Student: The target is a Cro/Cl family transcriptional regulator from Burkholderiales.

Target sequence: MTPQEALLKAIGIVGSQTRLAREIGNGITQAHVHYWLTQAPVVPAEHCPTIEYIVKREVRCEQLNPRVNWWVLRA

Starting nanobody: QVQLQESGGGLVQAGGSLRLSCAASGTISSNDYMGWYRQAPGKEREFVATILYSGRAFYADSVKGRFTISRDNAKNTVYLQMNSLKPEDTAVYYCAVIENSEDDRVYWGQGTQVTVSS

Here is the predicted structure of the unmutated complex.
């Protein structure tokens, strides 16, 4: 699963890019989510835990951004 | 613009199977995906499954292993094969097309009732 596919799954669970941005909050807009989906190599690490929480762990940080050693934080 | 029509709902006993279909009219981009959502009385609409143009599918944990989503790209039709049905699966099932674009539109069908009796 690519980071883009993982983000697409999260969008599907929540229902739209706008709804995901609203759930993330903190000034994140649909434009941010669209940028992550179309231009970014991975989802920004600072938003991955919030997305995982929003989707009740059905999409994981490891899938959204494989550049980070998430296992260190989970131990 | 996309219009969606679901079919295949009905009454079935627990342990039974149903196959839902959803035909889309209009243009669907290869970047968009189709899916199924459901809403039980008194609950919020929830994710069931989505499928990409490529056939890559995603499932809610509650249905994984029992439900299979598929699509026929030539017919712009998505299917949901529901096996080992439980009373908890009782809901109105909605077909959706989710645009993967700046427009961020989601198109919904009118829904089809699935009732699973014990």
């Amino acid at each position: 699963m690519t980071p883009q596919e993982a983000l697409l799954k999260a969008i599907g669970i929540v229902g739209s890019q706008t709804r995901l941005a609203r759930e993330i909050g903190n000034g994140i807009t649909q434009a941010h989510v669209h940028y992550w989906l179309t231009q970014a190599p991975v989802v920004p690490a600072e938003h991955c835990p919030t997305i995982e929480y929003i989707v009740k762990r059905e999409v994981r940080c490891e899938q959204l951004n494989p550049r980070v050693n998430w296992w260190v934080l989970r131990a | 613009q996309v219009q969606l029509q679901e079919s295949g709902g009905g009454l079935v006993q627990a342990g039974g199977s149903l196959r839902l279909s959803c035909a889309a009219s209009g243009t669907i981009s290869s970047n968009d995906y189709m899916g199924w959502y459901r809403q039980a009385p008194g609950k919020e609409r929830e994710f069931v499954a989505t499928i990409l143009y490529s056939g890559r599918a995603f499932y809610a944990d509650s249905v994984k292993g029992r439900f299979t989503i598929s699509r026929d790209n030539a017919k712009n039709t998505v299917y949901l094969q529901m096996n080992s049905l439980k009373p908890e699966d009782t809901a109105v099932y909605y077909c959706a097309v989710i645009e993967n674009s700046e427009d961020d539109r989601v198109y919904w069908g009118q829904g089809t009732q699935v009732t699973v009796s014990s």

Tutor: Every structure here, and every gain or loss in binding, is computed rather than measured.

Student: Numbering sequentially along each chain, the nanobody's Glu102 lies in CDR3 and only grazes the target's Gln30 and His34. What does Glu102→Asp do to the interaction?

Tutor: It is predicted to loosen it, so the starting sequence remains the working design. No reliable bound arrangement emerges. Aspartate keeps the charge with one carbon less, so reach may matter, but such faint contacts leave the cause unclear.

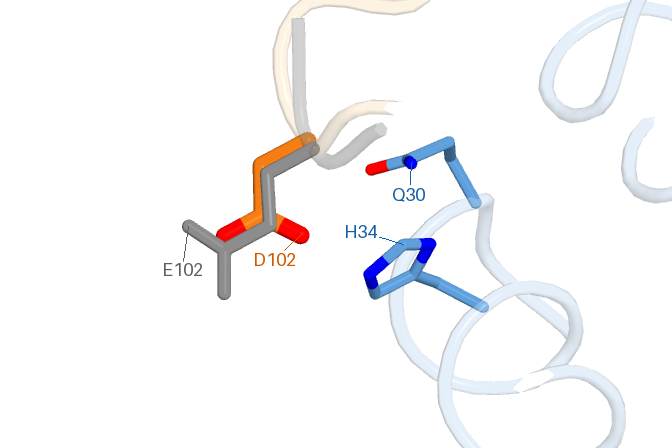
Glu102→Asp beside the target's Gln30 and His34, with the old side chain gray, the new one orange and target residues blue. In every panel, a dashed line is a polar contact in that particular model; the text counts only contacts that most of the models share.

Student: Val106, also in CDR3, brushes the target's loop residues Gly15 and Ser16. Is complex formation favoured or disfavoured by Val106→Phe?

Tutor: Strongly disfavoured in the prediction, and the nanobody cannot be placed with confidence. There may be too little room for an aromatic ring against this loop.

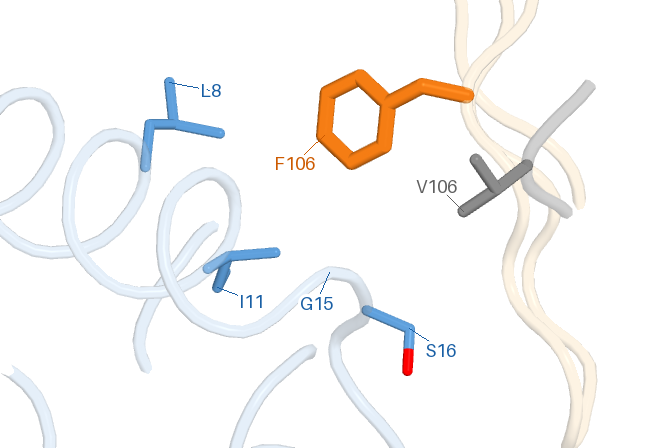
Val106→Phe with the target's Leu8, Ile11, Gly15 and Ser16.

Student: Will the target be bound less tightly after Val106→Thr, beside the same loop?

Tutor: No, more tightly by the prediction, and this becomes the working design. Threonine hydrogen-bonds to the backbone of the target's Gly15. It has nearly valine's shape, with a hydroxyl replacing one methyl, so it probably helps by adding a bond without adding bulk.

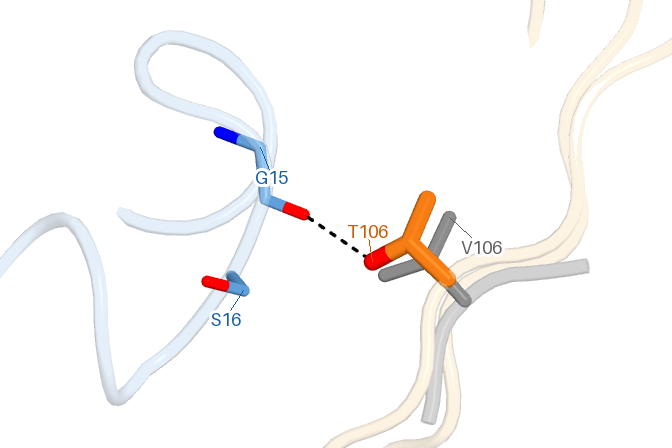
Val106→Thr beside the target's Gly15 and Ser16.

Student: In that design, CDR3's Asn100 hydrogen-bonds to the target's Gln17. What does Asn100→Leu do to the interaction?

Tutor: It tightens the modelled interaction greatly, and Leu100 joins Thr106 in the working design. Leucine rests against the target's Leu8, while the backbone of the nanobody's Ser101 takes over bonding to Gln17. The nanobody's Ile98 now meets the target's Gly15, and its Tyr33 shifts a hydrogen bond from the backbone of the target's Gly12 to that of Lys9. The gain likely comes from covering hydrophobic surface while Gln17 keeps a partner.

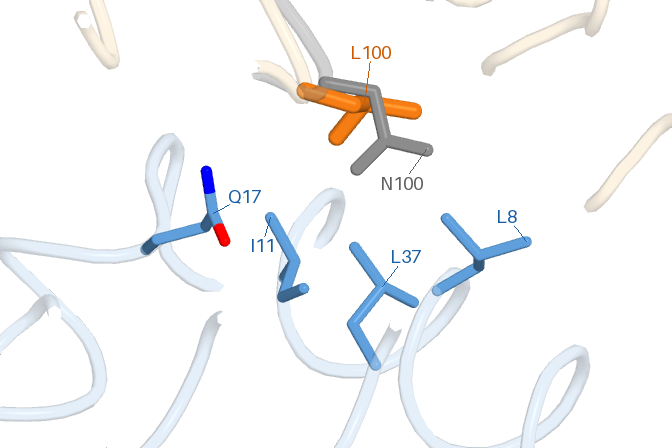
Asn100→Leu among the target's Leu8, Ile11, Gln17 and Leu37.

Student: Phe58 in CDR2 lies across the target's Met1, Glu5, Leu8 and Lys9. Does Phe58→Val favour or disfavour the complex?

Tutor: It is computed to disfavour it heavily. Valine no longer reaches Met1, and the nanobody's Tyr33 and Ile98 lose interactions too. New contacts, including a salt bridge from the nanobody's Asp61 to Lys9, apparently cannot replace the broad ring.

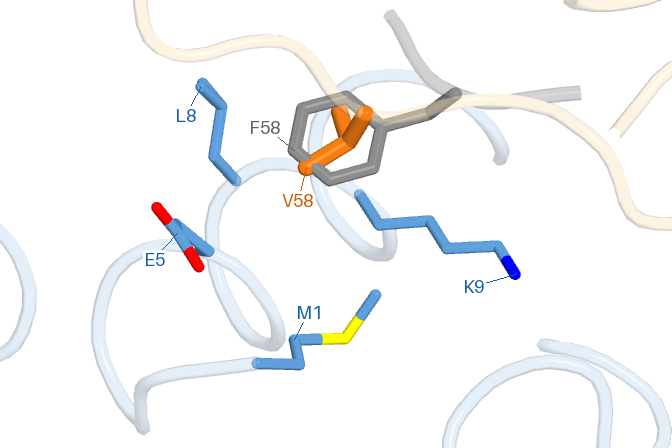
Phe58→Val against the target's Met1, Glu5, Leu8 and Lys9.

Student: Ser101 in CDR3 uses its backbone to bond to the target's Gln17. Will binding be less tight after Ser101→Leu?

Tutor: Yes, it is expected to be less tight. The backbone bond survives, but the nanobody's Glu102, Ile98 and Tyr33 lose contacts with the target's His34, Gly15 and Lys9, respectively. The larger side chain may nudge CDR3 out of position.

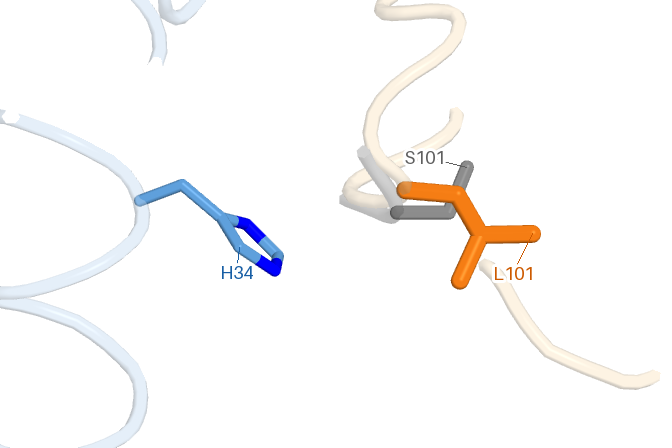
Ser101→Leu near the target's His34.

Student: Back at the nanobody's Phe58, spread over the start of the target chain, what does Phe58→Leu do?

Tutor: It loosens the predicted interaction sharply. Of the ring's target partners, leucine keeps only Lys9, and the nanobody's Thr106 loses its bond to the target's Gly15, among other losses. Being hydrophobic seems insufficient here without the ring's flat shape.

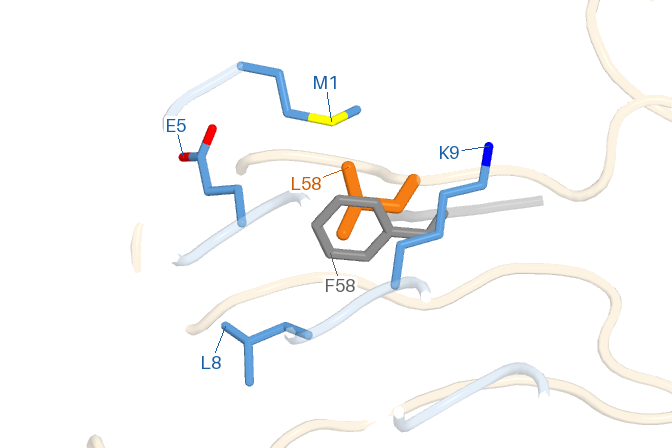
Phe58→Leu with the target's Met1, Glu5, Leu8 and Lys9.

Student: Arg56 in CDR2 leans on the target's Glu5 and forms a salt bridge with it. Is the complex favoured or disfavoured by Arg56→Phe?

Tutor: Strongly disfavoured, the prediction says. The ring still touches Glu5 but cannot pair with its negative charge, which probably explains part of the loss.

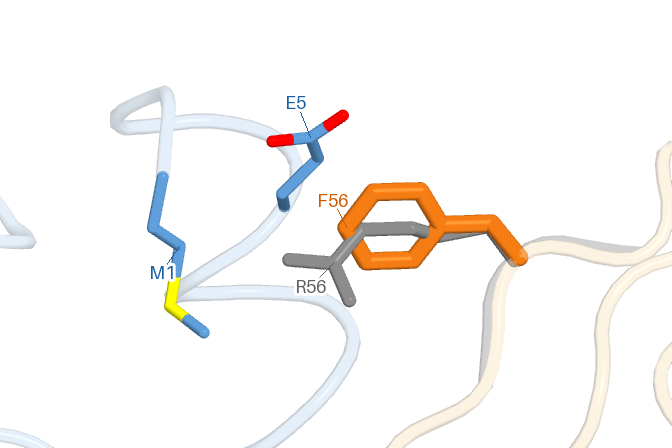
Arg56→Phe beside the target's Met1 and Glu5.

Student: Will the target be held less tightly if Arg56→Tyr replaces that same charged partner of its Glu5?

Tutor: Yes, far less tightly in the prediction, with no dependable structure to inspect. Tyrosine can donate a hydrogen bond, but a rigid, neutral ring is presumably a poor substitute for a flexible, positive side chain.

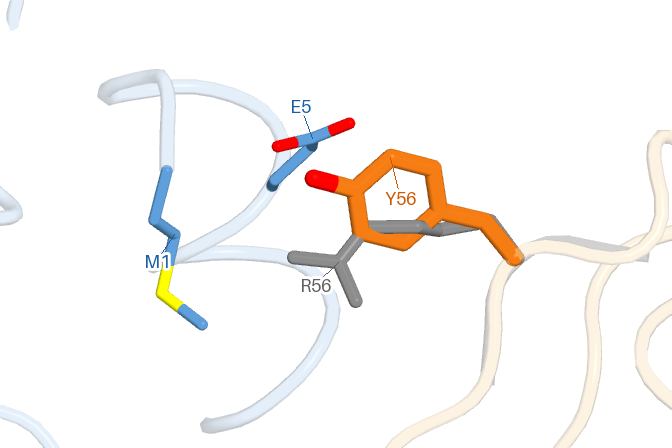
Arg56→Tyr near the target's Met1 and Glu5.

Student: The nanobody's Thr106 bonds to the backbone of the target's Gly15. What does Thr106→His do to the interaction?

Tutor: It is expected to loosen it. Histidine gives up that bond and merely skims the target's Ser16, while the nanobody's Asp104 loses a bond to the target's Gln17. Despite some gains elsewhere, this again suggests that the site suits a small residue.

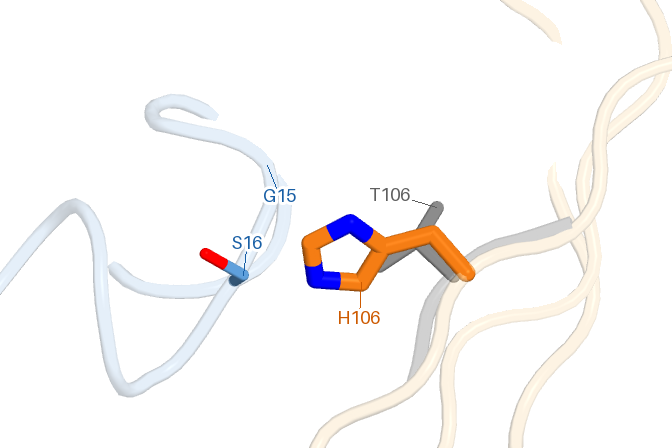
Thr106→His beside the target's Gly15 and Ser16.

Student: Asp104 in CDR3 hydrogen-bonds to the backbones and side chains of the target's Gln17 and Thr18, and sits against Gln17 and Gln30. Does Asp104→Ser favour or disfavour the complex?

Tutor: It greatly disfavours the modelled complex, whose geometry becomes uncertain. A short side chain with one hydroxyl probably cannot sustain the network that a carboxylate makes.

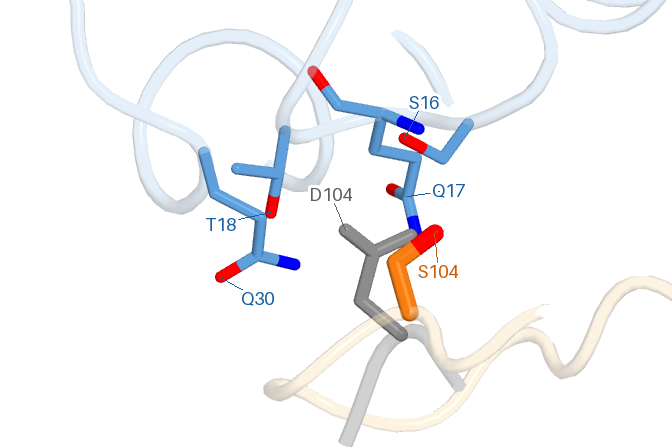
Asp104→Ser among the target's Ser16, Gln17, Thr18 and Gln30.

Student: Tyr33 in CDR1 touches the target's Leu8 and bonds to the backbones of Leu8 and Lys9. Will binding be less tight after Tyr33→Asp?

Tutor: Yes, predicted binding is much weaker, and no trustworthy placement results. One plausible cause is the cost of stripping water from a charged group beside hydrophobic Leu8.

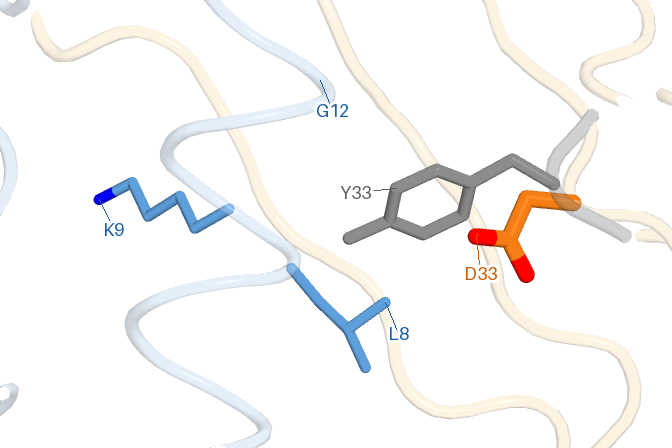
Tyr33→Asp with the target's Leu8, Lys9 and Gly12.

Student: Leu52 in CDR2 also nestles against the target's Leu8. What does Leu52→Ile do?

Tutor: It loosens the computed interaction. Isoleucine hardly reaches Leu8, and other contacts rearrange. The two side chains are isomers, so branching closer to the backbone probably spoils the fit.

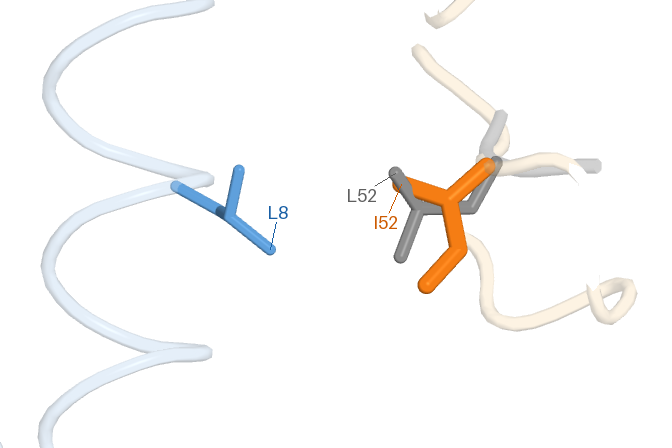
Leu52→Ile beside the target's Leu8.

Student: Is complex formation favoured or disfavoured by Phe58→Pro, which replaces the ring lying over the target's Met1, Glu5, Leu8 and Lys9?

Tutor: The prediction has it heavily disfavoured. Proline retains only Leu8 and Lys9, and the nanobody's Tyr33 loses its bonds to both. Reduced coverage is the likely problem, and proline may also strain the backbone.

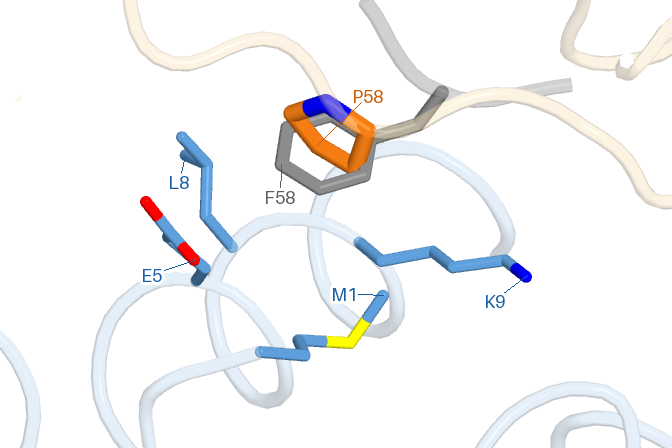
Phe58→Pro against the target's Met1, Glu5, Leu8 and Lys9.

Student: Returning to the salt bridge with the target's Glu5, will the target be bound less tightly after Arg56→Ile?

Tutor: Yes, although the predicted loss is smaller than with either aromatic ring. Isoleucine makes only glancing contact with Glu5. All three replacements remove the positive charge, a likely shared cause, but the contacts do not explain why isoleucine costs less.

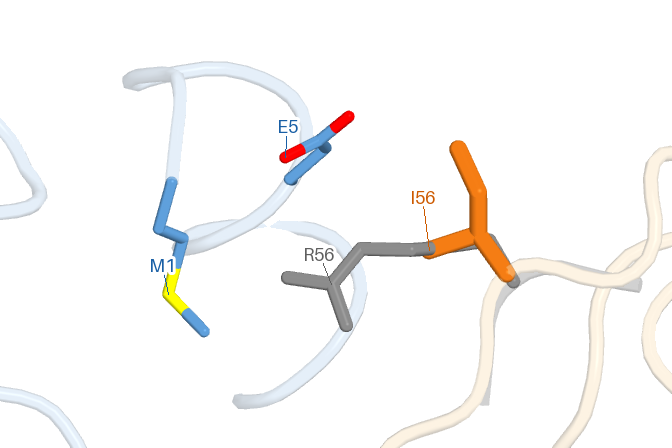
Arg56→Ile near the target's Met1 and Glu5.

Student: The nanobody's Phe58 touches both acidic Glu5 and basic Lys9 on the target. What does Phe58→Arg do to the interaction?

Tutor: It is predicted to loosen it severely, leaving no convincing bound structure. Arginine could in principle pair with Glu5, but it lacks the nonpolar ring and may be repelled by Lys9.

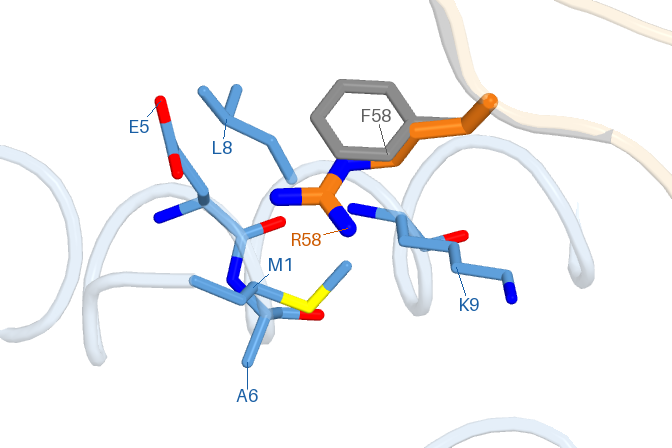
Phe58→Arg among the target's Met1, Glu5, Ala6, Leu8 and Lys9.

Student: Does Asp104→Tyr, at the hydrogen-bond network with the target's Gln17 and Thr18, favour or disfavour the complex?

Tutor: It strongly disfavours it in the calculation, and the new contacts cannot be trusted. With both small serine and large tyrosine faring poorly, the compact carboxylate seems to be what matters.

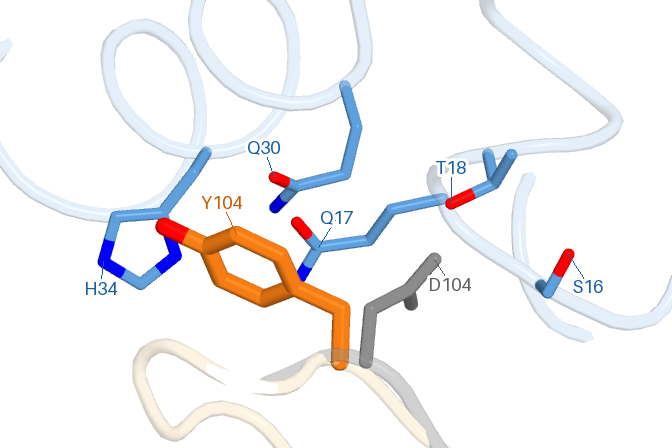
Asp104→Tyr with the target's Ser16, Gln17, Thr18, Gln30 and His34.

Student: Phe58→Tyr adds a hydroxyl to the ring covering the target's Met1, Glu5, Leu8 and Lys9. Will binding be less tight?

Tutor: Yes, it is expected to be far less tight. Tyrosine keeps Met1 and Lys9 but loses Glu5 and Leu8. Accommodating the hydroxyl may displace the ring from a close fit.

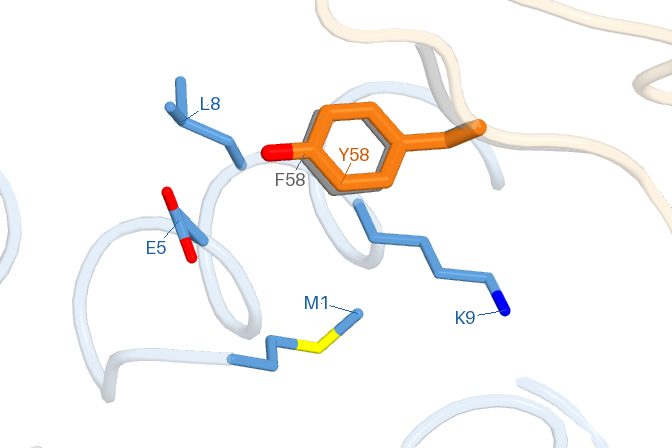
Phe58→Tyr against the target's Met1, Glu5, Leu8 and Lys9.

Student: What does Tyr33→Leu do, given that the tyrosine rests on the target's Leu8 and bonds to the backbone there and at Lys9?

Tutor: It tightens the predicted interaction and enters the working design. Leucine cannot make those bonds and only brushes the target's Leu8 and Gly12. However, the nanobody's Leu100 gains contact with the target's Leu37, and its Asp104 with the target's Thr18. A smaller nonpolar residue may let CDR3 settle closer, though the contacts explain this only partly.

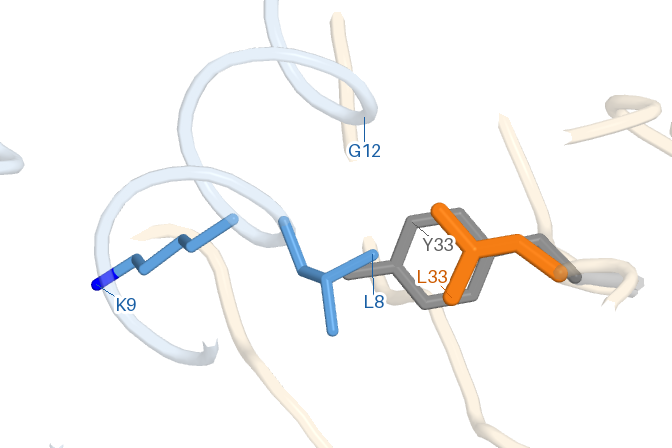
Tyr33→Leu beside the target's Leu8, Lys9 and Gly12.

Student: Which design is best overall?

Tutor: The one carrying Val106→Thr, Asn100→Leu and Tyr33→Leu. It is predicted to bind far better than the start, with a confidently modelled interface.

Final sequence: QVQLQESGGGLVQAGGSLRLSCAASGTISSNDLMGWYRQAPGKEREFVATILYSGRAFYADSVKGRFTISRDNAKNTVYLQMNSLKPEDTAVYYCAVIELSEDDRTYWGQGTQVTVSS

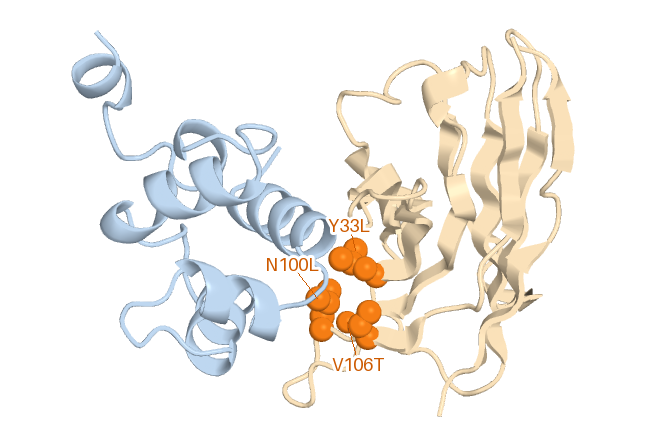
The whole final complex, with the target pale blue, the nanobody pale orange and its changed side chains Leu33, Leu100 and Thr106 as orange spheres.

Student: So what does this target want from a binder?

Tutor: The predictions favour well-fitted hydrophobic side chains around the target's Leu8: the nanobody's Phe58, Leu52 and Leu100. At nanobody position 33, leucine does better than tyrosine, so the tyrosine's hydrogen bonds appear dispensable.

Around that patch they favour specific polar partners. The nanobody's Arg56 pairs with the target's Glu5, its Asp104 bonds to the target's Gln17 and Thr18, and its small Thr106 bonds to the backbone of the target's Gly15. Framework residues Tyr37 and Phe47 also cover the target's Gly12, but no change tests them.

On the nanobody, the predictions argue against replacing Phe58, even with tyrosine, removing the charge at 56 or 104, putting aspartate at 33, or adding bulk at 101 or 106. Even the conservative Leu52→Ile and Glu102→Asp weaken predicted binding, which suggests that shape and reach matter alongside chemical class.